Designing an antibody Fv against a nitrogen fixation protein

The site on this nitrogen fixation protein from Pseudomonadota posed a problem of mixed chemistry. Hydrophobic side chains lay close to charged groups and exposed backbone, so a binder had to cover the nonpolar surface while compensating any polar atoms it cut off from water. All structures and binding effects described here were computed, and none was measured.

Target sequence: MKIGVTSQNLRTITGHASKARSFLMYEWTAEQAVQSVEPLELSMEMSIHAWDKRGDHPLLALDYLITGPCGKSFINQMKQYGVRVRTTDETDPLLAVQQLVAAVVPWAANPVRGA

Starting Fv: VH: QVQLPESGPRLVKPSETLSLTCSVSGESISNSTNLWTWIRQHPGKGLEWIGNILASGSTNYSPSLKTRLTISIDTSKNQFYLRLNSATAADTAVYYCARLSFKPPTNDGPPELTAVWGQGTTVTVSS VL: DIVMTQSPLSLPVTPGEPASISCRSSQSLPPNDENTYLDWYLQKPGQSPQLLIYLVDNRASGVPDRFSGSGSGTYFTLKISRVEAEDVGVYYCMQYLKNLMTFGQGTKVEIK

In silico complex, binder last:
């Protein structure tokens, strides 16, 4: 399960997902649970807002995208590509990813805040 | 192919401990999305959930059995276990182990759940 | 503790006719990220139970399309559009919200 997090500073979850260019990236597997992978950096013309809708797009490989507040039009657009957008008030990317996994995968371990 | 044979004593005396083993073959018990489950069925009655365990050792127990119940797992033996203390005649049942497996949703498809049940073993609690 | 109540408990059927089984929960079963943790199992005579429907309305592999599930909140339904002789057995709903599992009492479906 591939999970992206909109993060313009690569430290906290940020909003404005359609114009965002920086994303923290995670992979969940049964064997390894949540693992951080290489962040995604998009060129200016490759933000979803600017994208010309031609060819492949790196965000379309995601199963889930976690973001700060965004418009319903963005959510619906990404859903057409099979990407499930989830908004959150959480600021910690890893905690938000763990909360998503606990919601999506029955009997997954509950997230632990702090350490 | 995954199989879940149950084993253990078929006759248990009142006040003694009912102990069963589920041996898992065809897959590793250490998969973190699999839920390893004990269920029983009293004579002529419906299914009753006993409890479950994850590969991590995390357990959930039926509230009605919790005070007498221990479920444990040994990943090196690919087995999980049921212990029910202070057995009574009311514990007479067919005991099943089961594995629930969850595949999370992807951008290509919805989630999927599968279930595998053992054949069941009858345990009688009688003097 | 969530109690699951099935109706009817006994359902005699004529082959080719539709059948419907209801399952009511003592508490709402709200979706957890779009998924409601409510399954249906069938136990055919002399067999172990088998998964029939998962997450309210998804057919398990190999389950014929005459079986369908629906519902939300506290009320769920299993429907068989045209009963066949092989559909006899006891049907159970099962919820697993918050990792605690509860079966309904079962509905015995048999040919009259």
């Amino acid at each position: 399960m591939k999970i992206g997090v909109t993060s313009q500073n690569l430290r906290t979850i940020t909003g404005h997902a359609s114009k965002a260019r920086s994303f923290l990236m995670y992979e969940w597997t049964a064997e390894q649970a949540v693992q951080s992978v290489e962040p995604l950096e998009l060129s200016m013309e490759m933000s979803i807002h600017a994208w010309d809708k031609r060819g492949d797009h790196p965000l379309l490989a995601l199963d889930y995208l976690i973001t700060g507040p965004c418009g319903k039009s963005f959510i619906n657009q990404m859903k057409q590509y099979g990407v499930r957008v989830r908004t959150t008030d959480e600021t910690d990317p890893l905690l938000a990813v763990q909360q998503l996994v606990a919601a999506v995968v029955p009997w997954a371990a509950n997230p632990v805040r702090g350490a | 192919q995954v199989q879940l044979p149950e084993s253990g004593p078929r006759l248990v005396k009142p006040s003694e401990t009912l102990s069963l083993t589920c041996s898992v073959s065809g897959e590793s018990i250490s998969n973190s999305t699999n839920l390893w489950t004990w269920i029983r069925q009293h004579p002529g009655k419906g299914l009753e959930w006993i409890g479950n365990i994850l590969a991590s050792g995390s357990t959930n127990y039926s509230p009605s059995l919790k005070t007498r119940l221990t479920i444990s797992i040994d990943t090196s033996k690919n087995q999980f276990y049921l212990r029910l203390n202070s057995a009574t005649a009311a514990d007479t049942a067919v005991y099943y182990c089961a594995r629930l497996s969850f595949k999370p949703p992807t951008n290509d498809g919805p989630p999927e759940l599968t279930a595998v049940w053992g054949q069941g073993t009858t345990v009688t609690v009688s003097s | 503790d969530i109690v699951m109540t099935q109706s009817p408990l006994s359902l005699p059927v004529t082959p080719g006719e539709p059948a419907s089984i209801s399952c009511r929960s003592s508490q709402s079963l709200p979706p957890n990220d779009e998924n409601t943790y409510l399954d249906w199992y069938l136990q055919k005579p002399g067999q172990s139970p088998q998964l029939l429907i998962y997450l309210v309305d998804n057919r398990a592999s190999g389950v014929p399309d005459r079986f369908s599930g629906s519902g939300s909140g506290t009320y769920f339904t299993l429907k068989i559009s045209r009963v066949e002789a092989e559909d006899v057995g006891v049907y159970y709903c099962m919820q697993y919200l918050k990792n605690l599992m509860t079966f309904g009492q079962g509905t015995k479906v048999e040919i009259k």

Binder residues are marked HC (heavy chain) or LC (light chain) and numbered sequentially along each chain, not by an antibody numbering scheme. Residues without a chain label belong to the target. Each variant was made from, and compared with, the best design so far.

1. HC F102E, in CDR-H3, was predicted to be severely damaging. HC Phe102 had rested against the target's Val105, Pro106 and Trp107, whereas the glutamate variant could not be placed reliably on the target. This nonpolar loop probably offered a carboxylate little in return for shedding its water. The starting design was retained.

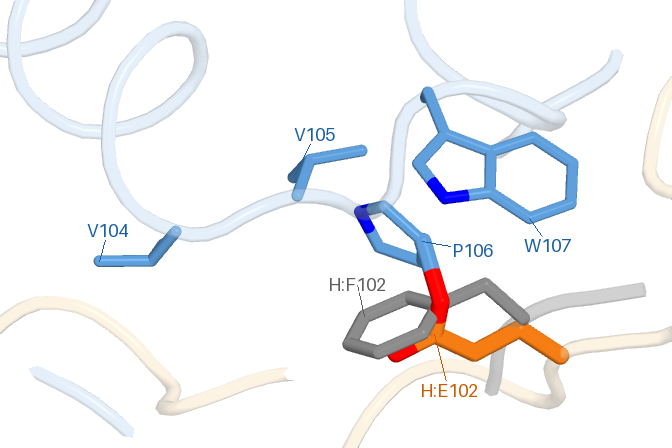
HC F102E beside target Val105, Pro106 and Trp107, with the old side chain gray, the new one orange and target residues blue. In every panel, a dashed line is a polar contact in that particular model; the text counts only contacts that most of the models share.

2. Combining HC F102Y with LC N32G and LC Y37F was also predicted to be highly damaging. In CDR-L1, LC Asn32 had touched Ala103, while LC Tyr37 had hydrogen-bonded to that residue's backbone and contacted Pro106. The replacements added a hydroxyl beside the nonpolar loop, deleted a side chain and removed a hydrogen-bond donor. No dependable binding geometry emerged, and the loss could not be assigned to any one change.

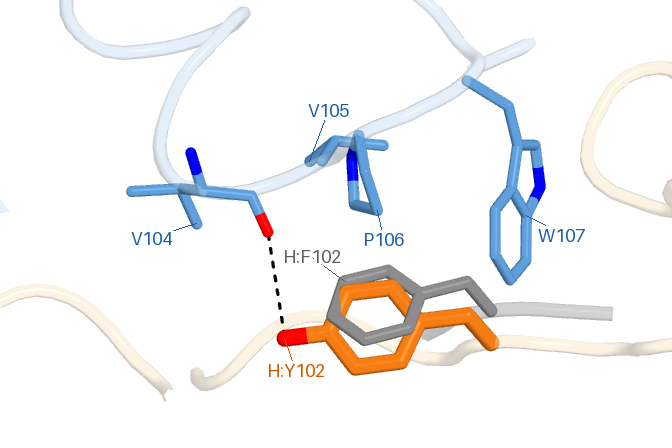
HC F102Y with target Val104, Val105, Pro106 and Trp107.

3. HC T33V, HC L54F and LC D33M together were predicted to be very damaging. HC Thr33 had lain against Trp28 and Ala30, and HC Leu54 against Trp107. LC Asp33 had formed a hydrogen bond with Tyr64 and a salt bridge with Arg86, neither of which methionine could reproduce. That was one plausible cause, but the variant's position on the target was too uncertain to reveal new contacts.

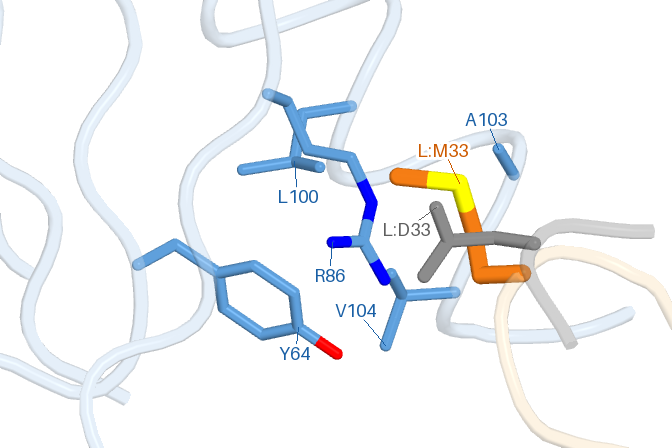
LC D33M near target Tyr64, Arg86, Ala103 and Val104.

4. HC P105W, in CDR-H3, was predicted to be advantageous. The proline had contacted Tyr64 and Val104; the tryptophan lay against Asp63, Tyr64 and Arg84. Its broad indole ring probably suited a surface formed by an aromatic ring and a flat guanidinium group. LC Glu34 also gained a salt bridge to Arg84, although HC Thr106 and HC Asn107 gave up some contacts. This became the best design so far.

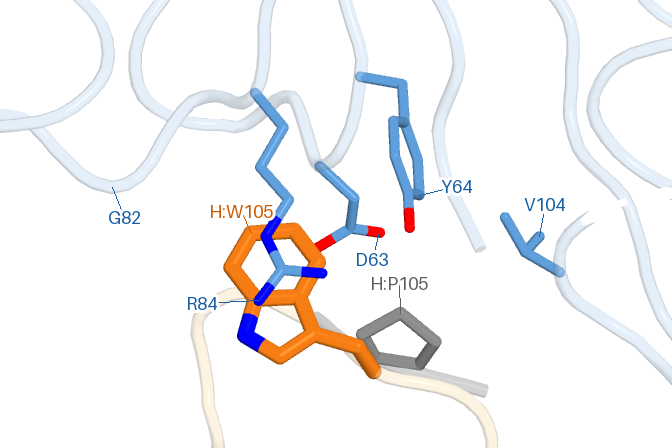
HC P105W among target Asp63, Tyr64, Arg84 and Val104.

5. For HC L100F, HC F102R and LC N32G, the combined effect was predicted to be severely damaging. The original residues had contacted Trp107, the Pro106–Trp107 pair and Ala103, respectively, and the variant had no trustworthy placement. Arginine again put a charge beside the nonpolar loop, but the other replacements could also have been responsible.

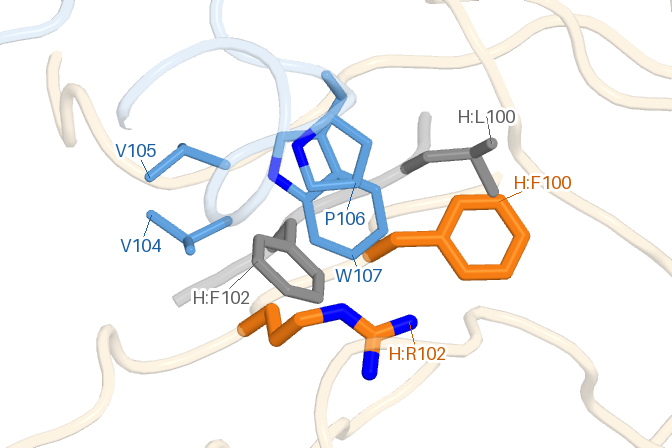
HC F102R and HC L100F beside target Val105, Pro106 and Trp107.

6. Made alone, HC L100F was predicted to be strongly damaging. Both leucine and phenylalanine touched Trp107, so the contacts did not explain the result. The larger, rigid ring may have fitted poorly at the base of CDR-H3. This replacement could therefore have accounted for much of the loss in the preceding variant.

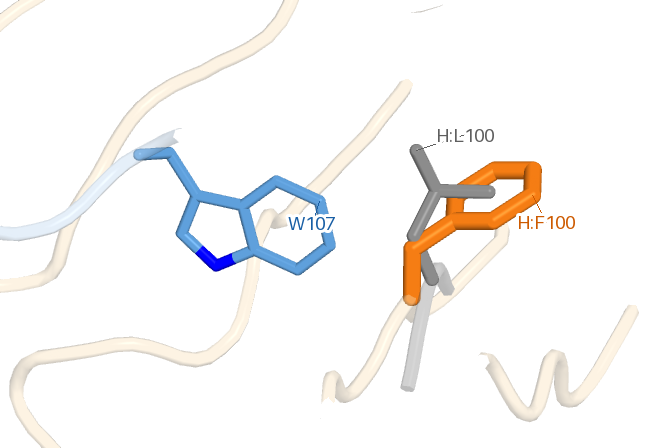
HC L100F next to target Trp107.

7. HC N107K, also in CDR-H3, was predicted to be advantageous. The asparagine side chain had hydrogen-bonded to the backbone of Leu62. Lysine reached the backbones of Leu60, Leu62, Tyr81 and Gly82, lay against Ala61 and Leu62, and preserved the main-chain hydrogen bond to Asp63. Its long arm probably delivered a positive charge to carbonyl oxygens clustered near the ends of helices. The lysine was carried forward.

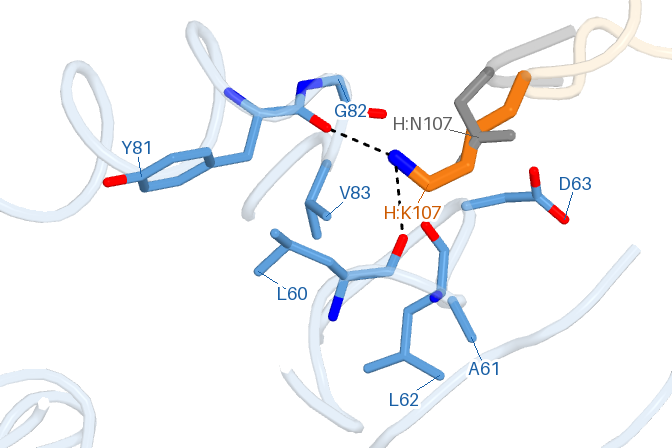
HC N107K with target Leu60, Ala61, Leu62, Asp63, Tyr81 and Gly82.

8. The set HC S32L, HC L35V and LC Y37F was predicted to be advantageous. In CDR-H1, HC Leu32 traded the serine's hydrogen bonds with Ala30 for packing against Ala30 and Glu31, and the smaller HC Val35 still reached Trp107. LC Phe37 lacked the tyrosine's bond to Ala103 but touched Val104 as well as Pro106. Elsewhere, HC Leu54 met Ala109 and LC Asp33 gained contacts with Arg84, while HC Thr33 and HC Leu113 lost some packing. Better nonpolar fit may have outweighed the lost hydrogen bonds, though no single replacement could be credited. All three were kept.

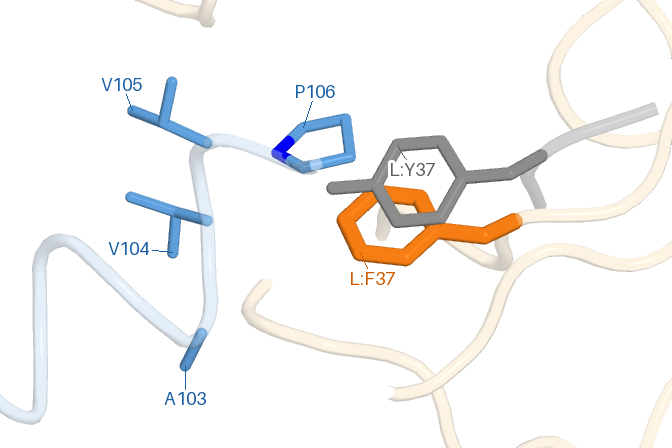
LC Y37F beside target Ala103, Val104 and Pro106.

9. Together, HC N52D, HC L100R and LC Y96F were predicted to be highly damaging. HC Asn52 had only grazed Trp107, and the aspartate made no lasting contact. HC Arg100 still touched Trp107, while LC Phe96, in CDR-L3, kept that contact but lost the tyrosine's contact with Pro106. Introducing charges around the indole may have been costly, although the replacements were not tested separately.

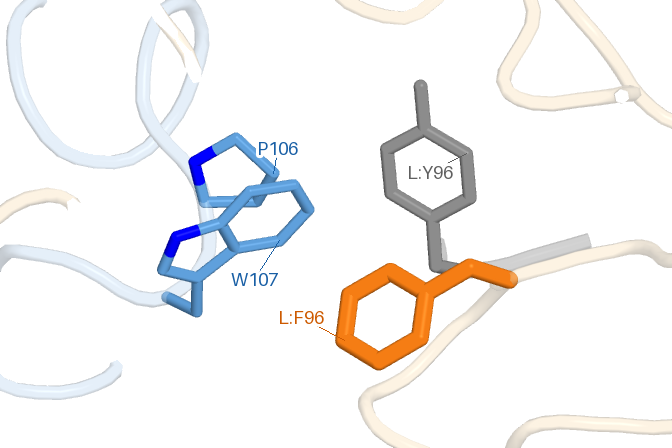
LC Y96F with target Pro106 and Trp107.

10. A variant carrying HC L113F, LC F37Y and LC Y96W was predicted to be damaging. HC Phe113 met Trp107 more fully than leucine had, and LC Trp96 preserved the contacts with Pro106 and Trp107. However, LC Tyr37 lost Val104 without recovering its earlier bond to Ala103, and LC Asn99 lost its hydrogen bond to the Trp107 backbone. The added bulk may have disturbed the fit around this loop, and the variant was set aside.

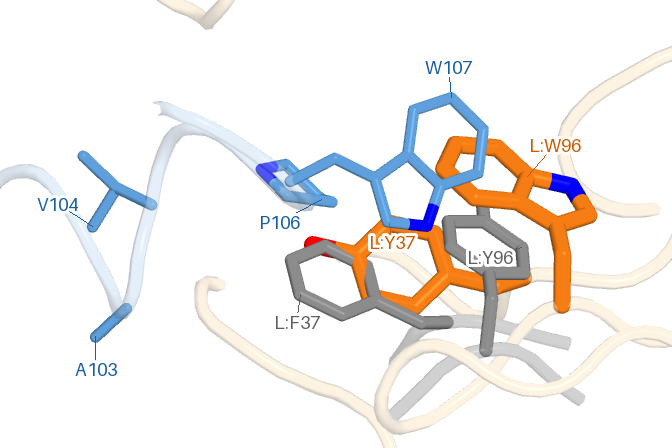
LC F37Y and LC Y96W near target Ala103, Val104, Pro106 and Trp107.

11. The single replacement LC N32W was predicted to be severely damaging. In the best design so far, LC Asn32 both touched Ala103 and hydrogen-bonded to its backbone. Tryptophan contacted Ala103 and Pro106 but lost the bond, and LC Asn99 no longer engaged Trp107. The large ring probably shifted neighbouring parts of the interface.

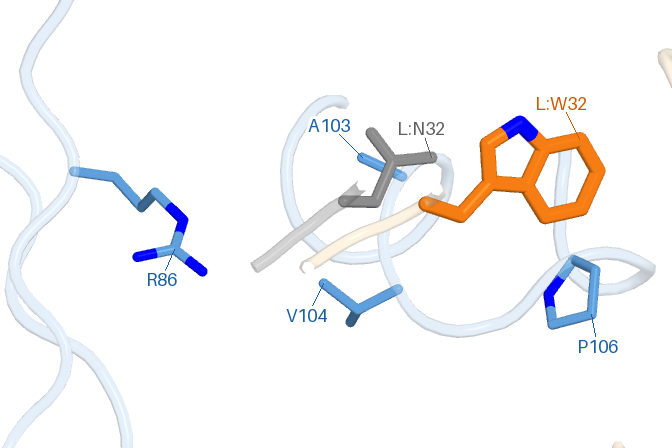
LC N32W beside target Ala103, Val104 and Pro106.

12. LC N32S was predicted to be damaging, though less so than tryptophan. Serine maintained the hydrogen bond to Ala103 but no longer packed against that residue, and LC Asp33 gained contacts with Arg86 and Val104. The hydrogen bond alone was apparently insufficient, suggesting that the size of asparagine also mattered.

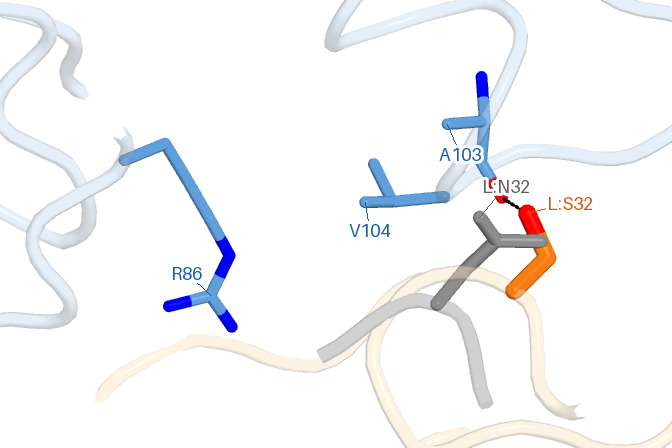
LC N32S near target Arg86, Ala103 and Val104.

13. Making LC N32M, LC D33L and LC F37M at once was predicted to be very damaging. LC Met32 had no persistent target contact, and LC Met37 kept Pro106 but lost Val104. LC Leu33 touched Arg86, Ala103 and Val104, giving up the aspartate's hydrogen bond to Tyr64 and salt bridge to Arg84. LC Glu34 also lost its salt bridge to Lys79. A more hydrophobic CDR-L1 probably left this polar, basic patch short of partners.

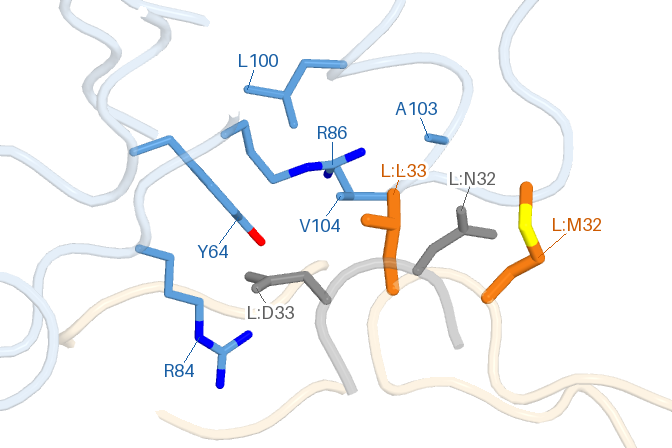
LC D33L and LC N32M with target Tyr64, Arg84, Arg86, Ala103 and Val104.

14. LC N32Y was predicted to be damaging. Like tryptophan, tyrosine reached Ala103 and Pro106 without the asparagine's hydrogen bond, and LC Met101 lost contact with Trp107. Taken together, the single replacements here suggested that asparagine was favored for supplying both the bond and a close fit.

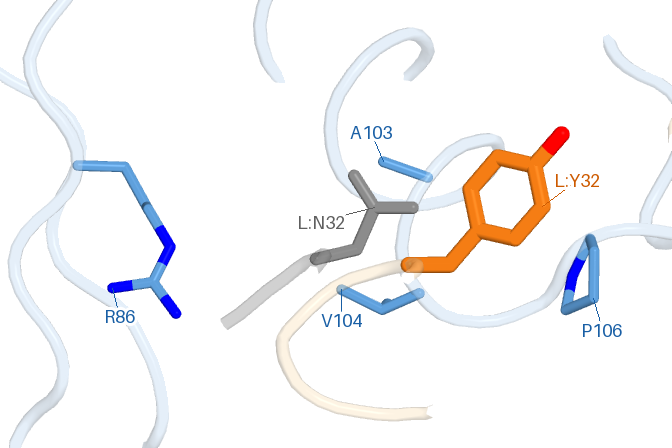
LC N32Y beside target Ala103, Val104 and Pro106.

The best design overall was variant 8, which carried HC S32L, L35V, P105W and N107K with LC Y37F. It was predicted to bind far better than the starting Fv, and its interface was modelled with confidence.

Final Fv: VH: QVQLPESGPRLVKPSETLSLTCSVSGESISNLTNVWTWIRQHPGKGLEWIGNILASGSTNYSPSLKTRLTISIDTSKNQFYLRLNSATAADTAVYYCARLSFKPWTKDGPPELTAVWGQGTTVTVSS VL: DIVMTQSPLSLPVTPGEPASISCRSSQSLPPNDENTFLDWYLQKPGQSPQLLIYLVDNRASGVPDRFSGSGSGTYFTLKISRVEAEDVGVYYCMQYLKNLMTFGQGTKVEIK

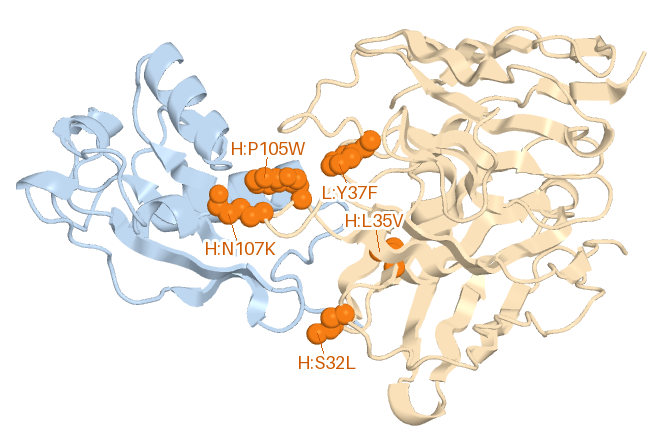
The whole final complex, with the target pale blue, the binder pale orange and side chains that differ from the start as orange spheres.

Against this target, the predictions favored closely fitted, uncharged side chains around the Val104–Trp107 loop, notably HC Leu100 and HC Phe102, with LC Tyr96 and LC Asn99 alongside. They favored a broad aromatic ring at HC 105 against Tyr64 and Arg84, and lysine at HC 107 for the backbone near Leu62 and Gly82. CDR-L1 did best with LC Asn32 at Ala103, and with acidic LC Asp33 and LC Glu34 facing Arg84 and Lys79. HC Leu32, HC Val35 and LC Phe37 were supported only as a group. The changes to avoid were charge at HC 102, extra bulk at HC 100, aromatic rings or serine at LC 32 and, on evidence from combined replacements only, a hydrophobic residue at LC 33.